# Nanobody substitutions against a Sphingomonas BLUF domain-containing protein

Target, a BLUF domain-containing protein from Sphingomonas: MYRVVFTSRASSNFSRAEIKALCEAAAVRNEVNGITGLFLSDGSRFLQVIEGEEEDVDDLMRRIARNPRHHDIIIVSSHRIEHREFHNRTMSQPLYGVGDDPDDYVERIKEELKEVSDDHLKAMFIGFAFLARNARFRYE

Starting nanobody (numbered sequentially, without an antibody scheme): QVQLQESGGGLVQPGGSLRLSCAASGSISGFFFMGWYRQPPGKQREWVATITADGSTIYADSVKGRFAISRDNAKNTVYLQMNDLKPEDTAVYYCNAFTIDYSSWGQGTQVTVSS

Co-folded model of the target and the binder:
């Protein structure tokens, strides 16, 4: 079983609705391929973790590299794991509403990750959320 | 891009202390996390400690209670205070950092713990 954590740059600044739609589409494909993980975005950058069998993770990473919606992929970590951290297929992205307190966003991400036992993995996502807490999504 | 350079390694006896420094060539305020990894002789690189943009710190189980990571944004420097050093802490220590736009690694500093 493998886990890859990576960042990428969005090809355009995305709205919250567009991010939700991307996450939902990814969840459908990932279910078919036995992939679990988590997806965060600030509208211009993506942070993702994917878990699955090595062959399926490799296939997904190749498809991700060809996806025109993003570029400049940076692998943060890639290694063999014994067990998944994201047993459910939740590719959730907590959405900012109008008037949301940035500190509440970070606390919601910490709550989302409370059952994750890998502290290094949690730190990656909390750090991203902290820098993204004032993100300027495109409004619709 | 910001470049990282480690310093402060050396030879130390078991039970001793060292402080590693990771000097950045520019502002570190844009890094969503910074950390230390190490590569023991003949082994793969392993994670040691991370400091996040919000100031949270986390440690590998093997170093908890002995190592402390900190950062000084004014000096654009990350530190690793290593106390109660053991022979198994012998490794090349690497600093790394991730921004939203890129990652950066230092060239490494040797730490040797030997009688």
């Amino acid at each position: 079983m493998y886990r890859v954590v990576f960042t990428s740059r969005a090809s355009s600044n995305f709205s919250r609705a567009e991010i939700k739609a991307l996450c939902e589409a990814a969840a459908v494909r990932n279910e078919v391929n036995g992939i679990t993980g988590l997806f965060l975005s600030d509208g211009s950058r993506f942070l993702q973790v994917i878990e699955g069998e090595e062959e399926d993770v490799d296939d997904l990473m190749r498809r991700i590299a060809r996806n025109p919606r993003h570029h400049d992929i940076i692998i943060v970590s890639s290694h063999r794991i014994e067990h998944r951290e994201f047993h459910n297929r939740t590719m959730s992205q907590p959405l900012y509403g109008v008037g949301d307190d940035p500190d509440d966003y970070v606390e919601r991400i910490k709550e989302e990750l409370k059952e994750v036992s890998d502290d290094h993995l949690k730190a990656m996502f909390i750090g991203f959320a902290f820098l993204a807490r004032n993100a300027r999504f495109r409004y619709e | 891009q910001v470049q990282l350079q480690e310093s402060g390694g050396g030879l130390v006896q078991p039970g001793g202390s060292l402080r590693l420094s990771c000097a950045a060539s520019g502002s570190i305020s844009g890094f969503f996390f910074m950390g230390w990894y190490r590569q023991p002789p003949g082994k793969q690189r392993e994670w040691v400690a991370t400091i996040t943009a919000d100031g949270s710190t986390i440690y590998a189980d093997s170093v908890k209670g002995r190592f402390a990571i900190s950062r000084d944004n004014a000096k654009n420097t990350v530190y690793l205070q290593m106390n109660d050093l053991k022979p198994e802490d012998t490794a090349v220590y690497y600093c790394n950092a991730f921004t939203i736009d890129y990652s950066s690694w230092g060239q490494g500093t040797q730490v040797t713990v030997s009688s």

All structures and binding changes described here were computed rather than measured.

## I58Q

Ile58, in the nanobody's CDR2, lay against target residues Asp119, His120 and Ala123. Glutamine in its place was predicted to be tolerated, with no clear gain, so the starting design remained the parent. Gln58 kept Asp119 and Ala123 but left His120, while framework Tyr37 settled against His120 and Trp47 against Asp119. This partly polar patch apparently accepted an amide.

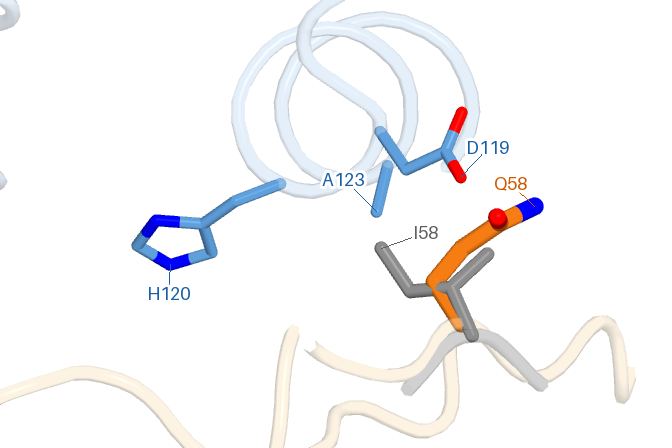
I58Q beside target Asp119, His120 and Ala123, with the old side chain in gray, the new one in orange and target residues in blue. Each close-up shows one of several predicted models, with close polar atoms joined by dashes; the text goes by what most predictions agree on, which may be fewer bonds.

## I58F

The same isoleucine was next replaced by phenylalanine. This variant was predicted to bind better and became the parent. Phe58 touched target Asp119, Lys122 and Ala123. The Tyr37 and Trp47 contacts seen with glutamine appeared again, and binder Thr50 met Ala123. The broad ring probably covered this helical surface more fully than isoleucine or glutamine could.

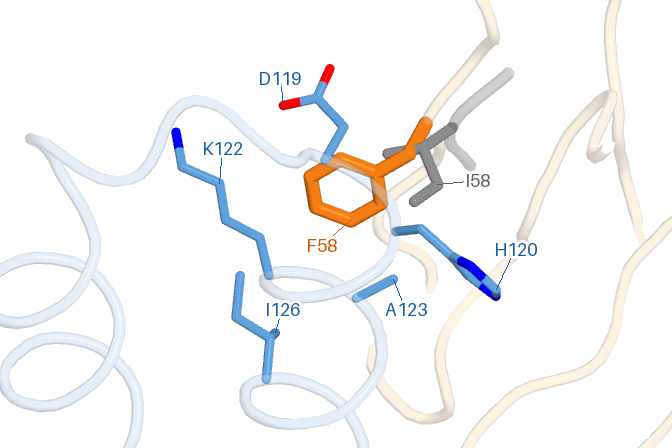
I58F with target Asp119, His120, Lys122, Ala123 and Ile126.

## S56W

CDR2 Ser56 only grazed the target's Lys110 and Ile126. With tryptophan there, the modelled interface deteriorated, and the parent was kept. Trp56 rested against Lys110 but made no steady contact with Ile126, suggesting that its bulk was poorly accommodated at this edge of the site.

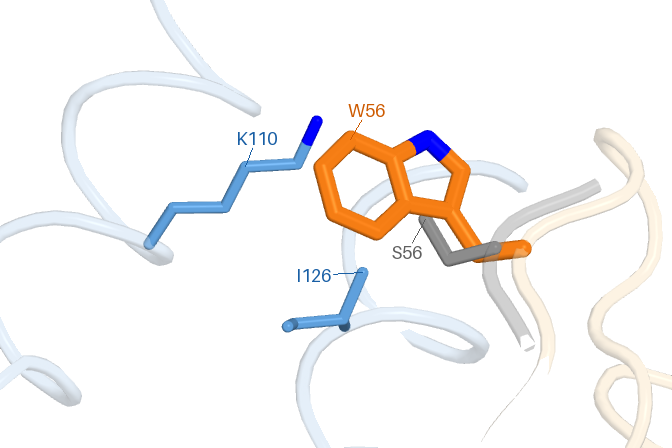
S56W near target Lys110 and Ile126.

## D54S

Asp54, also in CDR2, formed a salt bridge with target Lys110 and leaned on Phe130. Changing it to serine was predicted to be damaging. Ser54 still touched Phe130, but a neutral hydroxyl could not replace the charge pair, the likely cause of the decline.

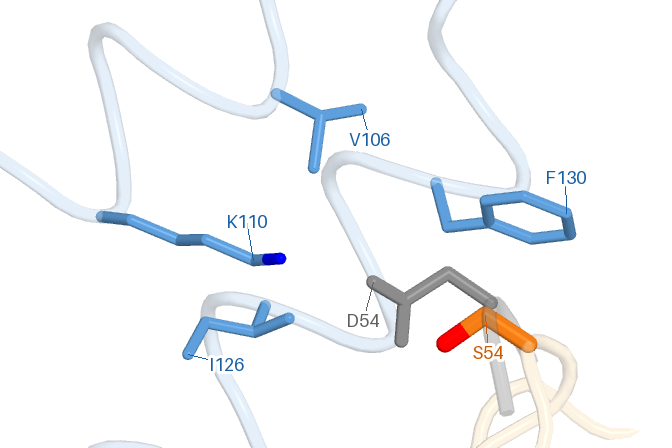
D54S among target Val106, Lys110, Ile126 and Phe130.

## Y59E

Tyr59 of CDR2 had only a glancing contact with target Asp119. A glutamate here left predicted binding about the same and was not carried forward. Glu59 was equally peripheral, which probably explains why the added negative charge mattered little.

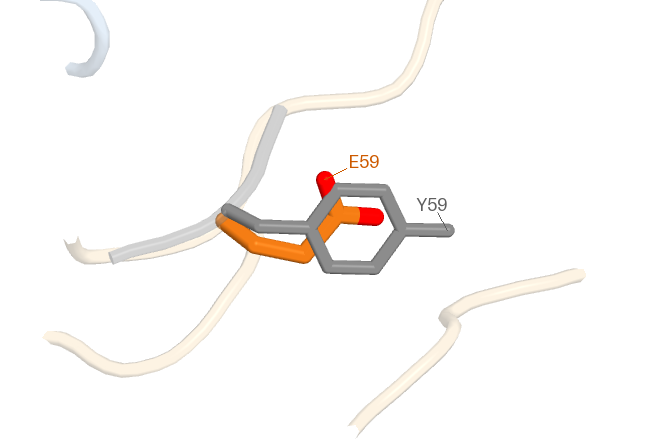
Y59E, with no target residue near enough to be drawn.

## F32M

In CDR1, Phe32 sat against the target's Thr7, Gly127, Phe128 and Leu131. Methionine was predicted to be tolerated, and the parent stayed unchanged. Met32 reached the same residues, although binder Thr52 lost touch with Gly127. A flexible nonpolar chain seemed able to stand in for the ring in this largely hydrophobic patch.

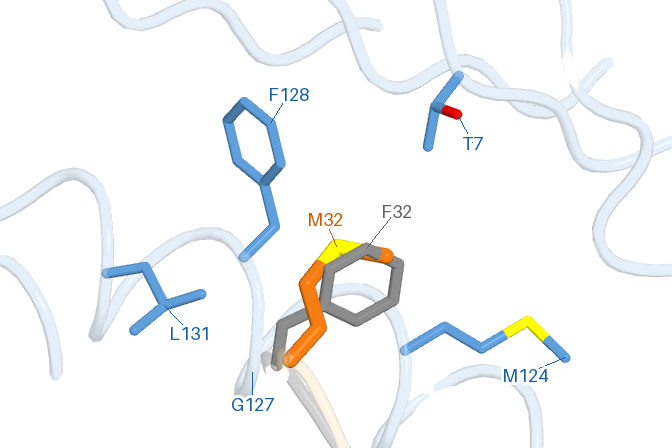
F32M with target Thr7, Met124, Gly127, Phe128 and Leu131.

## S56Y

Ser56, at the fringe of target Lys110 and Ile126, was changed to tyrosine. The variant was predicted to bind worse than the parent. Tyr56 lay against Lys110, and the salt bridge from binder Asp54 to that lysine disappeared. That loss may have contributed, but tryptophan had fared poorly without it, so aromatic bulk was the more likely shared problem.

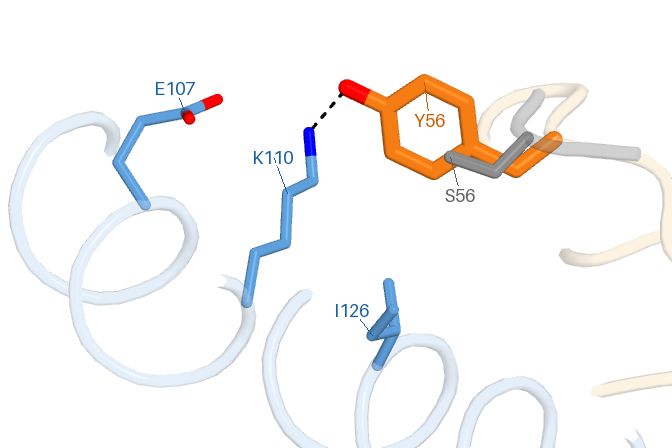
S56Y near target Glu107, Lys110 and Ile126.

## I100W

CDR3 Ile100 contacted target Thr7, Arg45 and Phe128, and its backbone hydrogen-bonded to Thr7. On substitution with tryptophan, the modelled interface neither improved nor deteriorated, so isoleucine stayed. Trp100 held Arg45 and Phe128 and reached Leu131, and binder Phe98 picked up Ile74. The Thr7 interactions were lost, perhaps cancelling those gains.

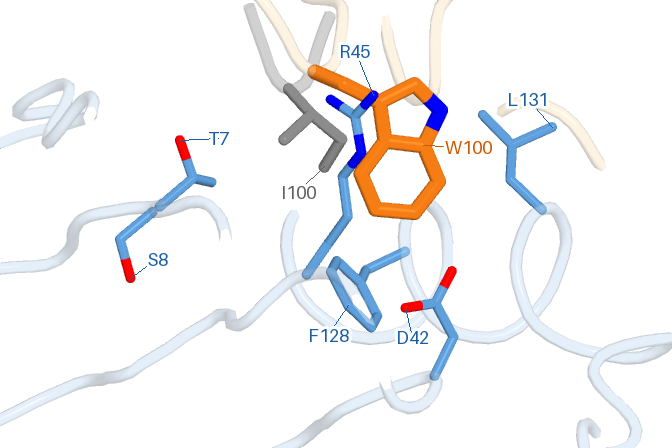
I100W with target Thr7, Ser8, Asp42, Arg45, Phe128 and Leu131.

## D54M

Methionine replaced Asp54, the binder residue that paired with target Lys110 and touched Phe130. The modelled interface deteriorated. Met54 contacted both residues, and binder Phe98 gained Ile74, but the salt bridge was gone. Nonpolar contact with the lysine appeared to be a poor exchange for an opposite charge.

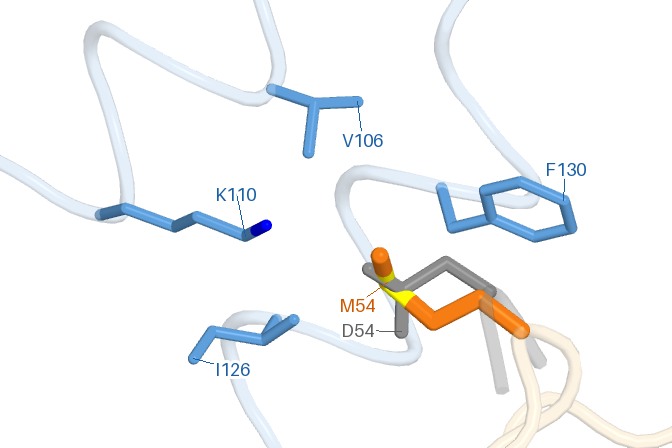
D54M among target Val106, Lys110, Ile126 and Phe130.

## F33M

Phe33 in CDR1 rested on the target's Val76 and Met124. Its substitution with methionine was predicted to be advantageous, and the new parent carried I58F/F33M. Met33 kept only Met124, so the contacts did not explain the gain. A slimmer, more flexible side chain may simply have fitted the space better.

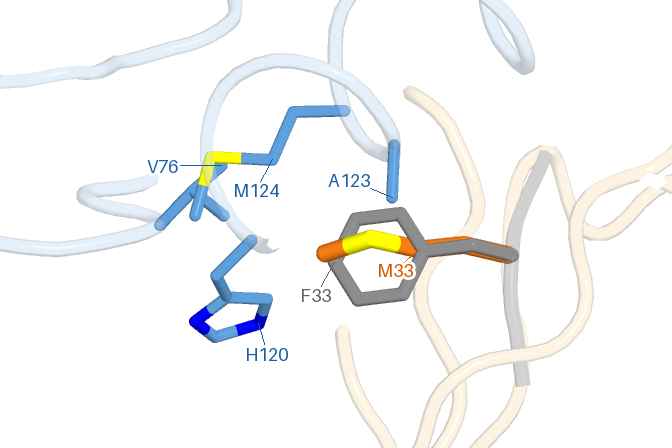
F33M with target Val76, His120, Ala123 and Met124.

## F32I

In this parent, binder Phe32 touched target Thr7, Met124, Gly127, Phe128 and Leu131. Isoleucine was predicted to be tolerated but was not adopted. The shorter Ile32 gave up Thr7 and Leu131. Elsewhere, binder Met33 gained Ala123 and Phe98 gained Met124, while Tyr37 no longer packed against His120 and Thr52 left Gly127. These shifts may have balanced out, and the position again accepted another nonpolar residue.

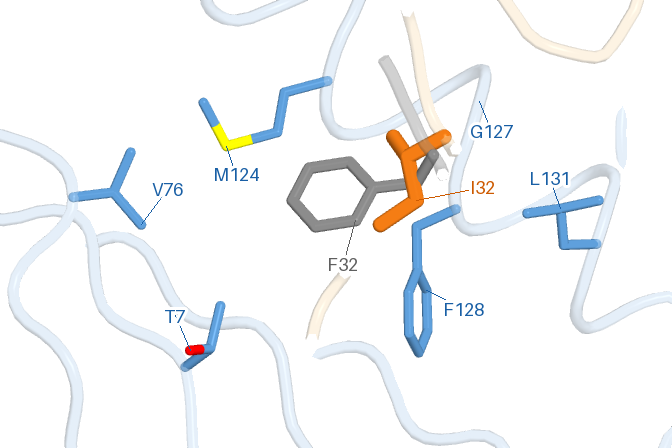
F32I with target Thr7, Val76, Met124, Gly127, Phe128 and Leu131.

## F31S

CDR1 Phe31 merely brushed target Leu131. Predicted binding was essentially unchanged with serine, and the parent was retained. Ser31 was just as marginal, and binder Ile100 lost its packing against Thr7. The ring had apparently contributed little.

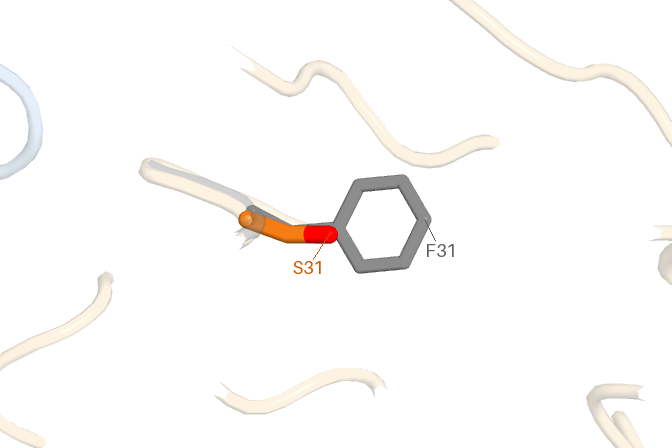
F31S, with no target residue close enough to be shown.

## D54K

Lysine reversed the charge of binder Asp54, which had bridged to target Lys110 and touched Phe130. This substitution was predicted to be damaging. Lys54 kept Phe130 but lost the bridge and came near the positively charged target Arg133. Binder Thr52 also lost Ala123, and Ala53 lost Phe130 and Leu131. Repulsion may have added to the cost, but the missing negative charge was common to every replacement at this position.

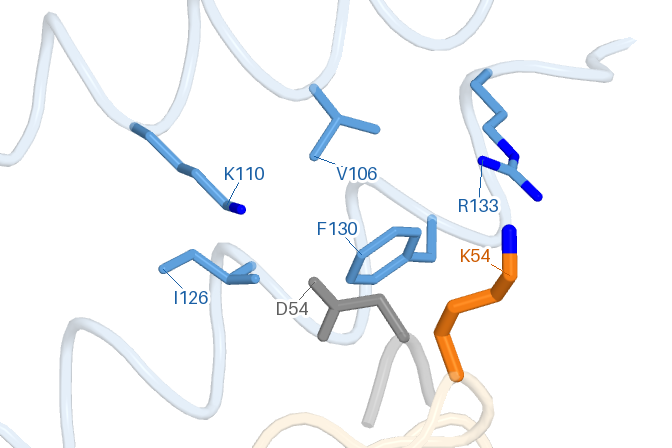
D54K among target Val106, Lys110, Ile126, Phe130 and Arg133.

## F98S

Phe98 in CDR3 lay against Val76 on a target strand. With serine instead, the nanobody was predicted to bind worse. Ser98 made no lasting contact with the target, probably being too short and polar to cover this hydrophobic surface.

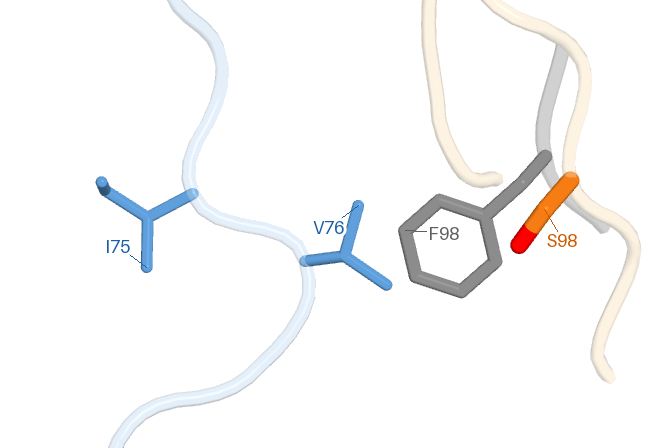
F98S beside target Ile75 and Val76.

## T99S

The neighbouring CDR3 residue, Thr99, had no persistent contact with the target. When it became serine, the modelled interface improved, and this variant became the parent. Ser99 did not engage the target either, while binder Phe58 lost contact with Ile126 and Ile100 with Thr7. The contacts gave no reason for the gain, though removing the methyl group might have changed how the loop settled.

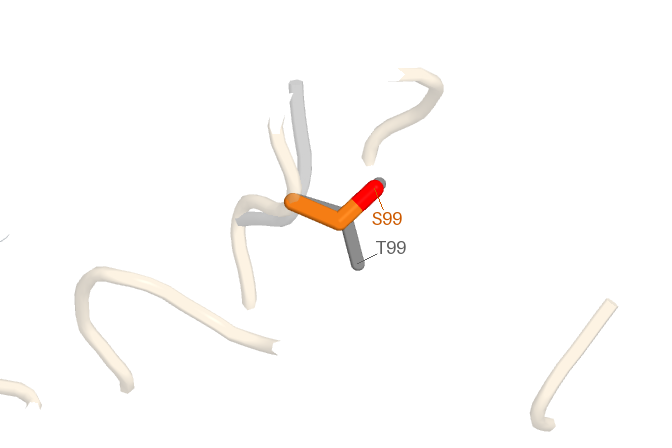
T99S, with no target residue within drawing range.

## F98L

Binder Phe98, now touching both Ile74 and Val76 of the target, was changed to leucine. The substitution was predicted to be damaging, and phenylalanine was kept. Leu98 reached only Val76. Binder Phe32 gained Met124 and the Ile100 backbone hydrogen-bonded to Thr7, but these did not compensate. Together with the serine result, this suggested that the strand was best covered by a large ring.

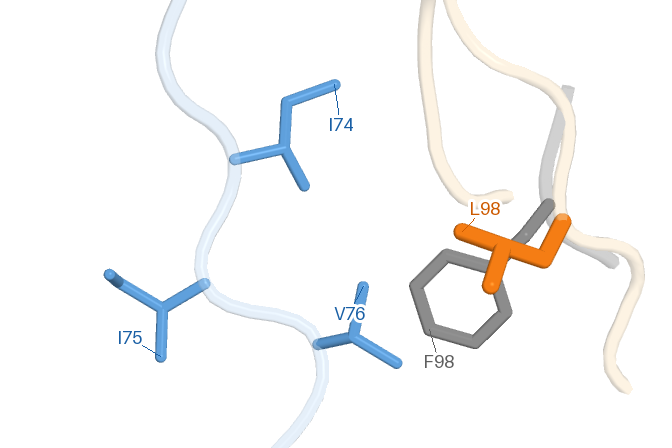
F98L beside target Ile74, Ile75 and Val76.

## Final design: F33M/I58F/T99S

The best design overall was predicted to bind far better than the starting nanobody, although its modelled interface was only moderately confident.

Final sequence: QVQLQESGGGLVQPGGSLRLSCAASGSISGFFMMGWYRQPPGKQREWVATITADGSTFYADSVKGRFAISRDNAKNTVYLQMNDLKPEDTAVYYCNAFSIDYSSWGQGTQVTVSS

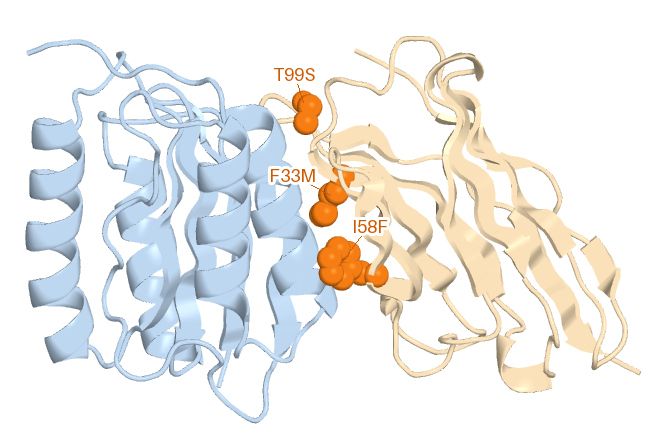
The final complex, with the target in pale blue, the nanobody in pale orange and side chains that differ from the start as orange spheres.

## What the predictions favored against this target

Nonpolar side chains carried much of the interface. The predictions favored phenylalanine at binder position 58 over target Asp119 and Ala123, methionine at 33 against Met124, and phenylalanine at 98 across Ile74 and Val76. Position 32, facing Gly127 and Phe128, accepted phenylalanine, methionine or isoleucine, and position 100 accepted isoleucine or tryptophan. Serine was preferred to threonine at 99 for unclear reasons, while the changes at 31 and 59 mattered little.

Among the charged contacts, the predictions favored keeping binder Asp54 opposite target Lys110. The final model also paired binder Asp101 with Arg9 and Arg45, paired Lys64 with Asp119, and hydrogen-bonded Tyr37 to His120, though none of those binder positions was varied. The changes to avoid, on these predictions, were removing or reversing the charge at 54, placing a bulky aromatic at 56 and shrinking the side chain at 98.